# A nanobody against a DUF5615 family PIN-like protein

How does a binder cover oily side chains when they lie among carboxylates that would rather stay in water? That is the problem posed by this DUF5615 family PIN-like protein from Bacteroidota, where a helix, an acidic loop and an exposed strand edge meet. Every structure and binding outcome here comes from computation, not measurement.

Target sequence: MPILFDQNISYRVLNLISTEFPDATHVRLIGLTDFNDYQIFMHARREDFEAIVTLDEDFSLLQLEHKAPPKIIWLRTGNCSTAILAQILLDNADLIRQFLNDETFDCLEIFK

Starting nanobody: QVQLVESGGGVVQAGGSLRLSCAASGSTYRIYDGAWYRQAPGNVRRLVAAIGNDGSNINYEDSVRGRFTISRDNAENTVSLQMNSLKPEDTAIYYCNVLLPEEGSRRAILSWGQGTQVTVSS

Folding the sequences together gives this model.
Amino acid sequence: MPILFDQNISYRVLNLISTEFPDATHVRLIGLTDFNDYQIFMHARREDFEAIVTLDEDFSLLQLEHKAPPKIIWLRTGNCSTAILAQILLDNADLIRQFLNDETFDCLEIFK
Amino acid sequence: QVQLVESGGGVVQAGGSLRLSCAASGSTYRIYDGAWYRQAPGNVRRLVAAIGNDGSNINYEDSVRGRFTISRDNAENTVSLQMNSLKPEDTAIYYCNVLLPEEGSRRAILSWGQGTQVTVSS
Repeated sequence: MPILFDQNISYRVLNLISTEFPDATHVRLIGLTDFNDYQIFMHARREDFEAIVTLDEDFSLLQLEHKAPPKIIWLRTGNCSTAILAQILLDNADLIRQFLNDETFDCLEIFK
Repeated sequence: QVQLVESGGGVVQAGGSLRLSCAASGSTYRIYDGAWYRQAPGNVRRLVAAIGNDGSNINYEDSVRGRFTISRDNAENTVSLQMNSLKPEDTAIYYCNVLLPEEGSRRAILSWGQGTQVTVSS
């Protein structure tokens, strides 16, 4: 199942990471731009998304309350360009894939 | 953040061998999954090898397959990269990248080492 990018990350990231994450999608591309974080979280669970990728803590807090799935990839990078976010994801792609396939962890924090 | 200590870099002649090691220094966090990356001058950092927490899920970049071996030692809390048949194009800064569990939770972090220089002279 794919990973779902939150509104606060540009959907343009998808083309930059497609070599490592070809199935990734974005809330804008699946009609969720008017949804709040709770609605996005529950949609991701219902549609069997592996994880939500986000810049803020809110999804990790929703996961604590409602449990996985979905997993959370929390980019603790601060504000940075789409190109920098893409490189961070590409640099960590193998460990991200291992995290997604593992049953031990539900939330992955990535720092710049 | 956890501090990773990389060792084993240096200067070696082509055809030679080096062994890189990565350990979590000053931390109670155990290394879960690990990887080695390298960055040649003027280039982006790229994967060399990766290994899962149980020693499975091993992956290598095509150019190092058969020459490099990634391994782990859970008792010593290390991830290592044995590099044989070294070539000048292997010259780079090598970085350890690890997944570290947060105690008492189902949360983990990714951490990078400071880098260790490997120079292969022809």

Numbering runs sequentially along each chain, with no antibody scheme. Mutations are always in the binder, and each mutant is built on and compared with the working design, the best so far.

## CDR2 and the target helix

Once Ala50Ser and Asp54Asn are made, the binder is predicted to grip the target more tightly than the starting design does. In CDR2, Ala50 only grazes target Gln98, whereas serine's hydroxyl hydrogen-bonds to target Asp94 on the helix. Position 54 has no steady contact either way, though shedding a negative charge may also help near an acidic surface. Both mutations enter the working design.

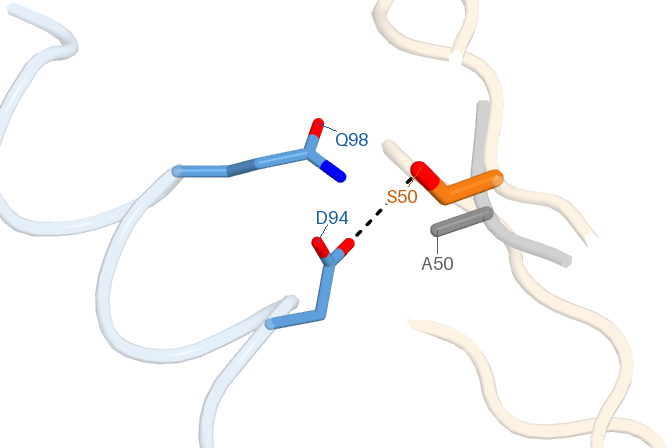
Ala50Ser beside target Asp94 and Gln98, with the old side chain gray, the new one orange and target residues blue. Dashes in these pictures mark polar contacts in a single prediction; the text follows the consensus of the predictions, so the two can differ.

With Ser50Asp and Ile109Val, predicted binding is far looser. Aspartate replaces the hydrogen bond to target Asp94 with a like charge, a likely source of repulsion. In CDR3, valine keeps isoleucine's contact with target Phe111 and also touches target Glu109, so suspicion falls mainly on position 50.

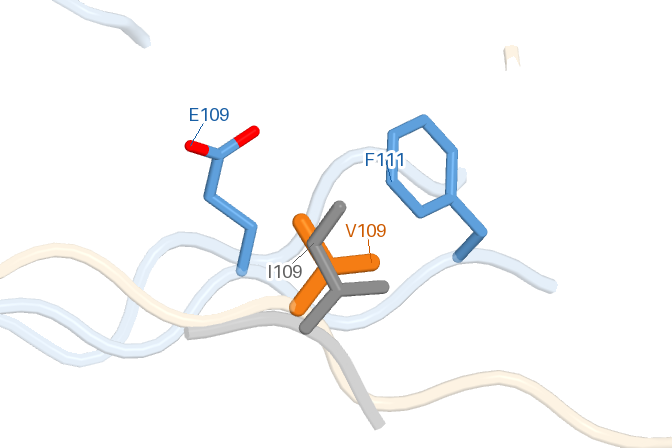
Ile109Val near target Glu109 and Phe111.

## CDR3 along the strand edge

The Arg106Asn and Ala108Phe mutations severely compromise predicted affinity. Binder Arg106 forms a salt bridge with target Asp106 and hydrogen-bonds to the backbone of target Glu103 and Thr104; the short, neutral asparagine keeps only the main-chain pairing. Phenylalanine at 108 extends alanine's contact with target Phe105 to Phe99, Asp102 and Leu108, but binder Tyr32 loses its hold on target Thr104. The added bulk may crowd the loop.

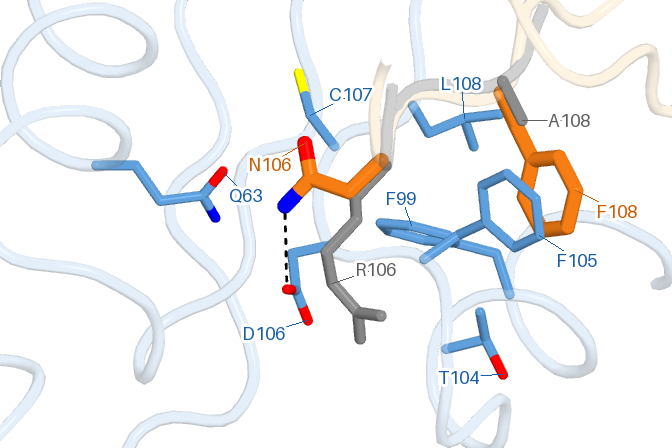
Arg106Asn and Ala108Phe among target Phe99, Thr104, Phe105, Asp106 and Leu108.

Ser50Lys with Leu99Asn makes the modelled binder bind far worse. Lysine trades the bond to target Asp94 for one to Gln98. Binder Leu99 rests against target Phe105 and Leu108, while asparagine hardly reaches Phe105, and binder Tyr32 loses its hydrogen bonds to the loop. A polar amide probably suits this greasy patch poorly.

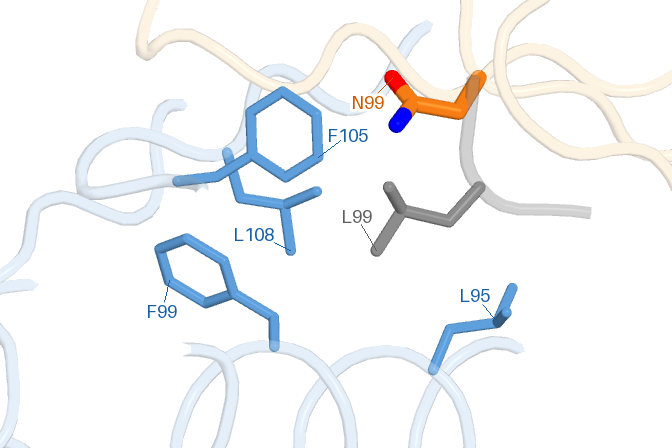
Leu99Asn facing target Leu95, Phe99, Phe105 and Leu108.

Once Arg106Ser and Leu110Asp are made, the expected grip is far looser. The complex cannot be placed reliably, so the new contacts are unknown. Serine cannot form arginine's salt bridge, and aspartate puts a negative charge where leucine nestles among target Asn92, Leu95, Leu108 and Ile110. Either could be costly.

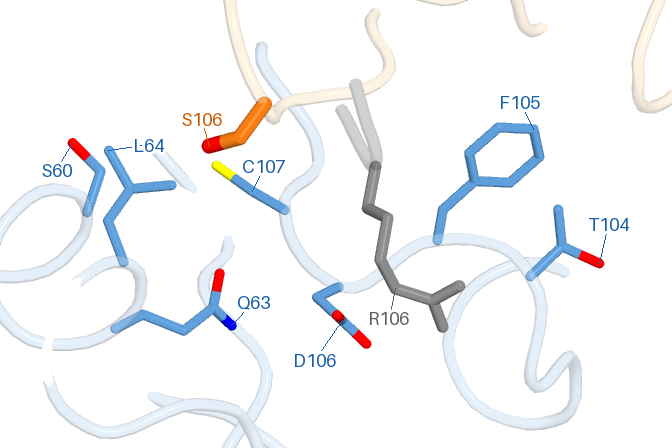
Arg106Ser, laid onto the earlier design's pose, near target Thr104, Asp106 and Cys107.

## CDR1 and the acidic loop

With Tyr32His and Ser50Ala, predicted binding is looser. In CDR1, Tyr32 leans on target Phe105 and hydrogen-bonds to target Asp102 and Thr104; the shorter histidine retains only the Phe105 contact. Alanine cannot bond to target Asp94, so polar contacts disappear at both sites.

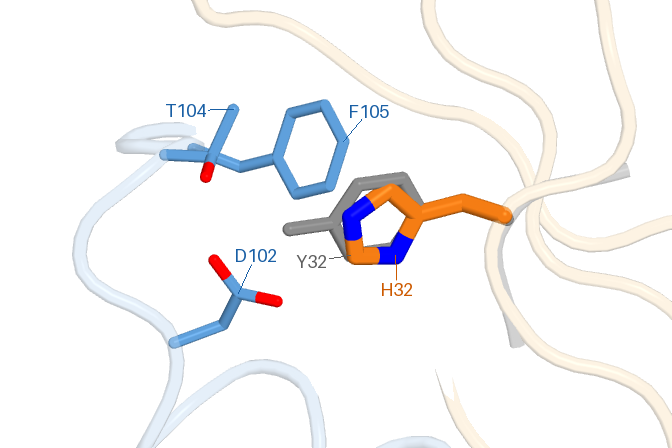
Tyr32His beside target Asp102, Thr104 and Phe105.

The Tyr32Ala and Ala108Asn mutations compromise computed affinity. Alanine at 32 still touches target Phe105 but has no hydroxyl for the loop. Asparagine at 108 preserves the strand pairing and reaches target Leu108, while binder Leu99 slips off target Phe105 and Leu108. The amide may be disturbing the hydrophobic packing.

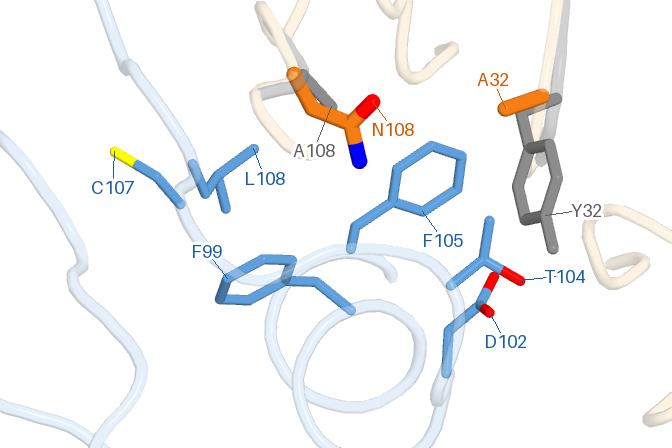
Ala108Asn and Tyr32Ala near target Phe99, Asp102, Thr104, Phe105 and Leu108.

## Between helix and strand

Tyr32Arg with Leu110Phe makes the modelled binder bind far worse. Arginine swaps tyrosine's hydrogen bonds for a salt bridge to target Asp102. Phenylalanine keeps target Asn92 and Leu95 but loses Leu108 and Ile110, and binder Asp33, Tyr37 and Leu47 lose contacts along the helix. The rigid ring may fit this recess badly and shift the binder.

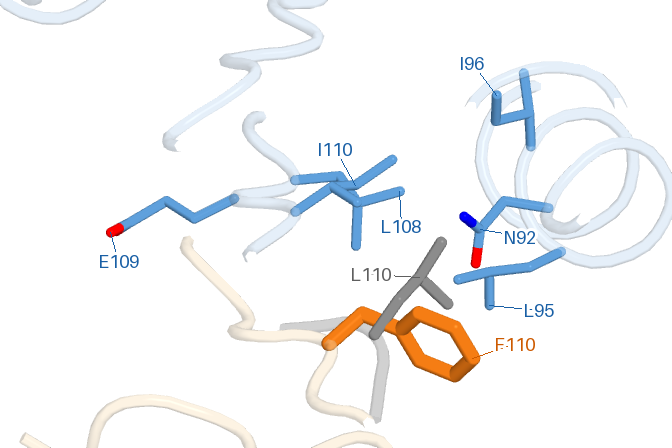
Leu110Phe among target Asn92, Leu95, Leu108 and Ile110.

Once Tyr32Phe and Leu110Lys are made, the binder is predicted to grip about as tightly as the working design, which stays unchanged. Phenylalanine keeps target Phe105 without tyrosine's hydrogen bonds. Lysine still lies against target Leu95 and Ile110 and adds a hydrogen bond to Asn92, while the framework's helix contacts rearrange. Its flexible carbon chain plausibly stands in for leucine.

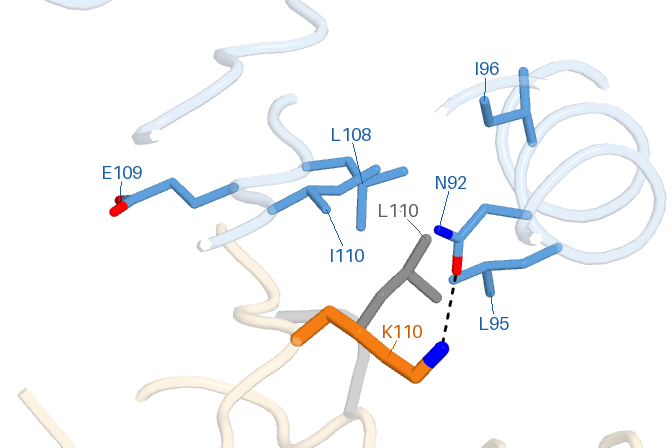
Leu110Lys among target Asn92, Leu95, Leu108 and Ile110.

With Tyr32His and Ala108Asn, expected binding is far looser. Histidine now has no steady target contact. Asparagine keeps alanine's main-chain bonds and its contact with target Phe105, yet binder Asp33, Leu47 and Ser50 all let go of the helix. Local contacts do not explain that distant loss.

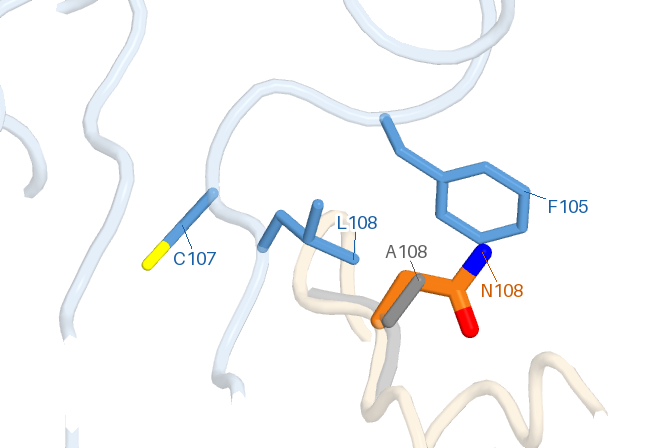
Ala108Asn beside target Phe105, Cys107 and Leu108.

The Ser50His and Arg106Gln mutations severely compromise predicted affinity. Histidine gives up target Asp94 and merely brushes Leu95 and Gln98. Glutamine retains the main-chain pairing and touches target Asp106, but lacks the salt bridge and the bonds to the loop backbone. As with asparagine, a neutral amide seems a poor substitute for arginine here.

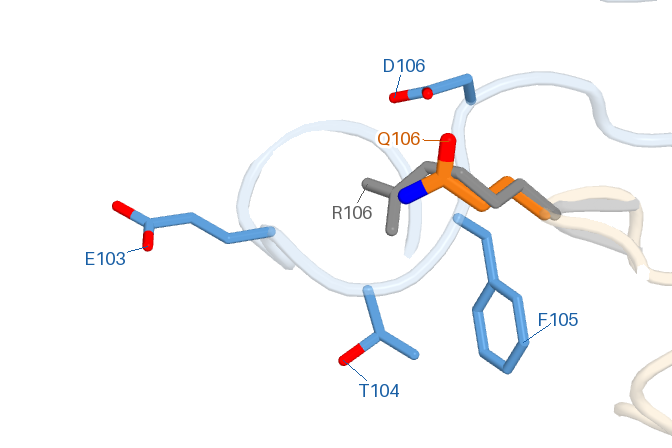
Arg106Gln near target Glu103, Thr104, Phe105 and Asp106.

Ser50Arg with Leu110Tyr makes the modelled binder bind far worse. No dependable binding geometry emerges, so contacts cannot explain it. Arginine may be too large for serine's place by target Asp94, and tyrosine may share phenylalanine's apparent difficulty in the recess.

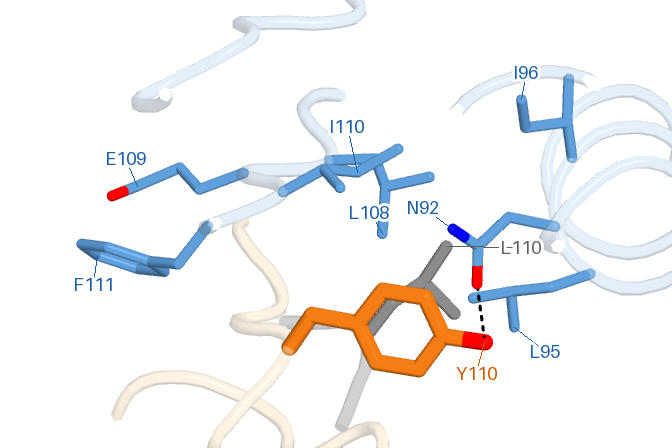
Leu110Tyr near target Asn92, Leu95, Leu108 and Ile110.

## Either side of the strand

Once Tyr32Arg and Arg107Tyr are made, the predicted grip is looser. Arginine at 32 engages the loop well, with a salt bridge to target Asp102 and a hydrogen bond to Thr104. In CDR3, tyrosine gains contact with target Trp74 but forfeits Arg107's salt bridge to target Glu109 and hydrogen bond to target Ser60. The lost charge pairing may outweigh the aromatic contact.

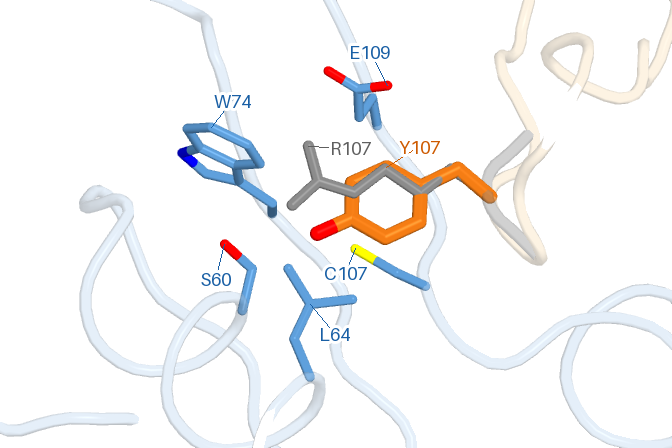
Arg107Tyr near target Ser60, Trp74, Cys107 and Glu109.

With Ser50Ala and Arg107Thr, computed binding is looser. Threonine touches target Cys107 and Glu109 but has no charge to offer the glutamate, and alanine again drops the bond to target Asp94. Either loss could be responsible.

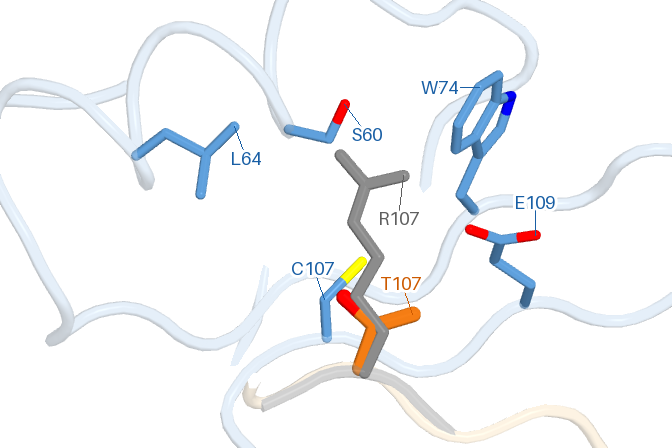
Arg107Thr near target Ser60, Cys107 and Glu109.

The Tyr32Arg and Pro101Ser mutations boost predicted affinity. Both new side chains touch target Phe105, as the old ones do, and this time arginine forms no salt bridge. Binder Asn53 gains a hydrogen bond to target Asp102, binder Leu99 shifts from target Leu108 to Phe99, and binder Glu102 no longer sits close to the like charge of target Glu109. Removing proline may let CDR3 relax, though neither mutation is tested alone. Both are carried forward.

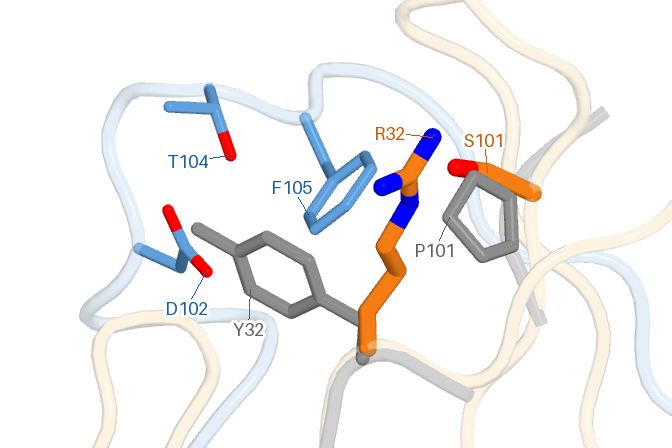
Tyr32Arg and Pro101Ser beside target Asp102, Thr104 and Phe105.

## CDR2 and the strand's glutamate

Gly55Lys with Ser56Thr makes the modelled binder bind better. Neither CDR2 position touches the target steadily before or after, so direct contacts offer no explanation. Long-range attraction to the acidic surface or a change in loop shape could contribute. Both join the working design.

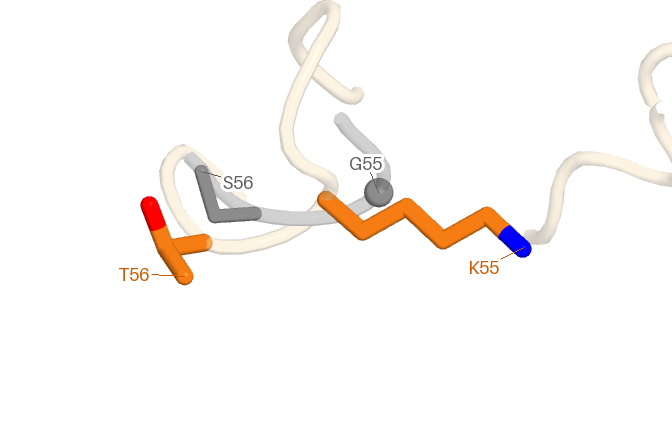
Gly55Lys and Ser56Thr, with no target residue close enough to draw.

Once Ser50Lys and Arg107Tyr are made, the expected grip is looser. Lysine now forms a salt bridge with target Asp94, but tyrosine loses the one with target Glu109. Hydrogen bonds from binder Asn53 to target Thr104 and from binder Asn97 to target Asn92 also vanish. Gaining a charge pair does not guarantee a net benefit.

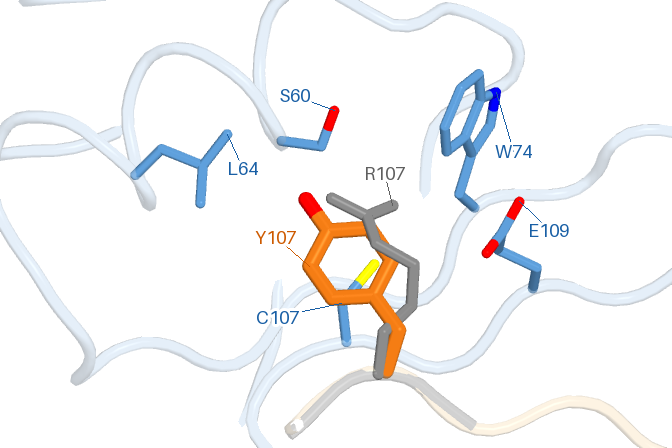
Arg107Tyr beside target Trp74, Cys107 and Glu109.

With Ser50Gly and Arg107Lys, predicted binding is looser. Lysine reproduces arginine's contacts, including the salt bridge to target Glu109, while glycine only skims target Asp94 and Gln98. The missing hydroxyl is the likelier cause, although lysine may be a weaker partner than arginine.

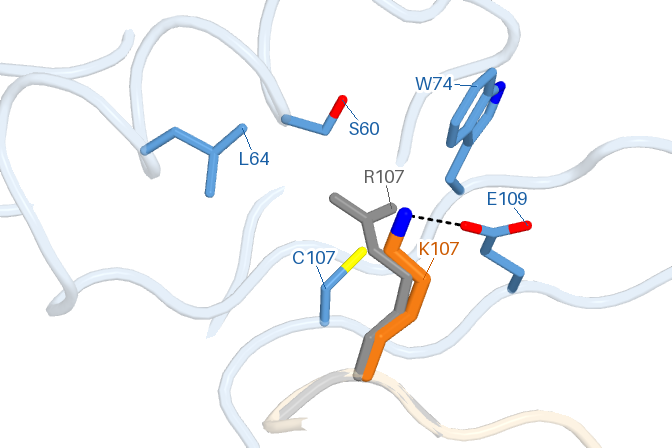
Arg107Lys beside target Trp74, Cys107 and Glu109.

## What the target wants

The best design carries Tyr32Arg, Ala50Ser, Asp54Asn, Gly55Lys, Ser56Thr and Pro101Ser. It is predicted to bind far better than the start, with a confidently modelled interface.

Final nanobody: QVQLVESGGGVVQAGGSLRLSCAASGSTYRIRDGAWYRQAPGNVRRLVASIGNNKTNINYEDSVRGRFTISRDNAENTVSLQMNSLKPEDTAIYYCNVLLSEEGSRRAILSWGQGTQVTVSS

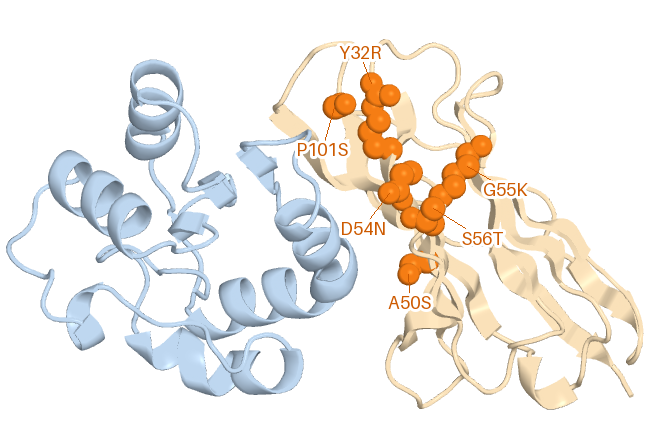
The final complex, with the target pale blue, the binder pale orange and side chains that differ from the start as orange spheres.

Because mutations come in pairs, preferences at single positions remain inferences. The predictions favor a CDR3 that pairs its backbone with the target strand, with binder Arg106 and Arg107 meeting target Asp106 and Glu109. They favor a small binder Ala108 and a hydrophobic Leu99 against target Phe105. At binder position 110, between helix and strand, leucine fits and lysine appears tolerable.

In the binder's CDR2, the models prefer a small hydrogen-bond donor, Ser50, for target Asp94, while Asn53 bonds to the acidic loop. Arg32 is favored together with Ser101, as is a less negative CDR2 rim. On the binder, the predictions argue against neutral residues at 106 or 107, bulk at 108, a polar amide at 99, rings or aspartate at 110, and every tested replacement for Ser50.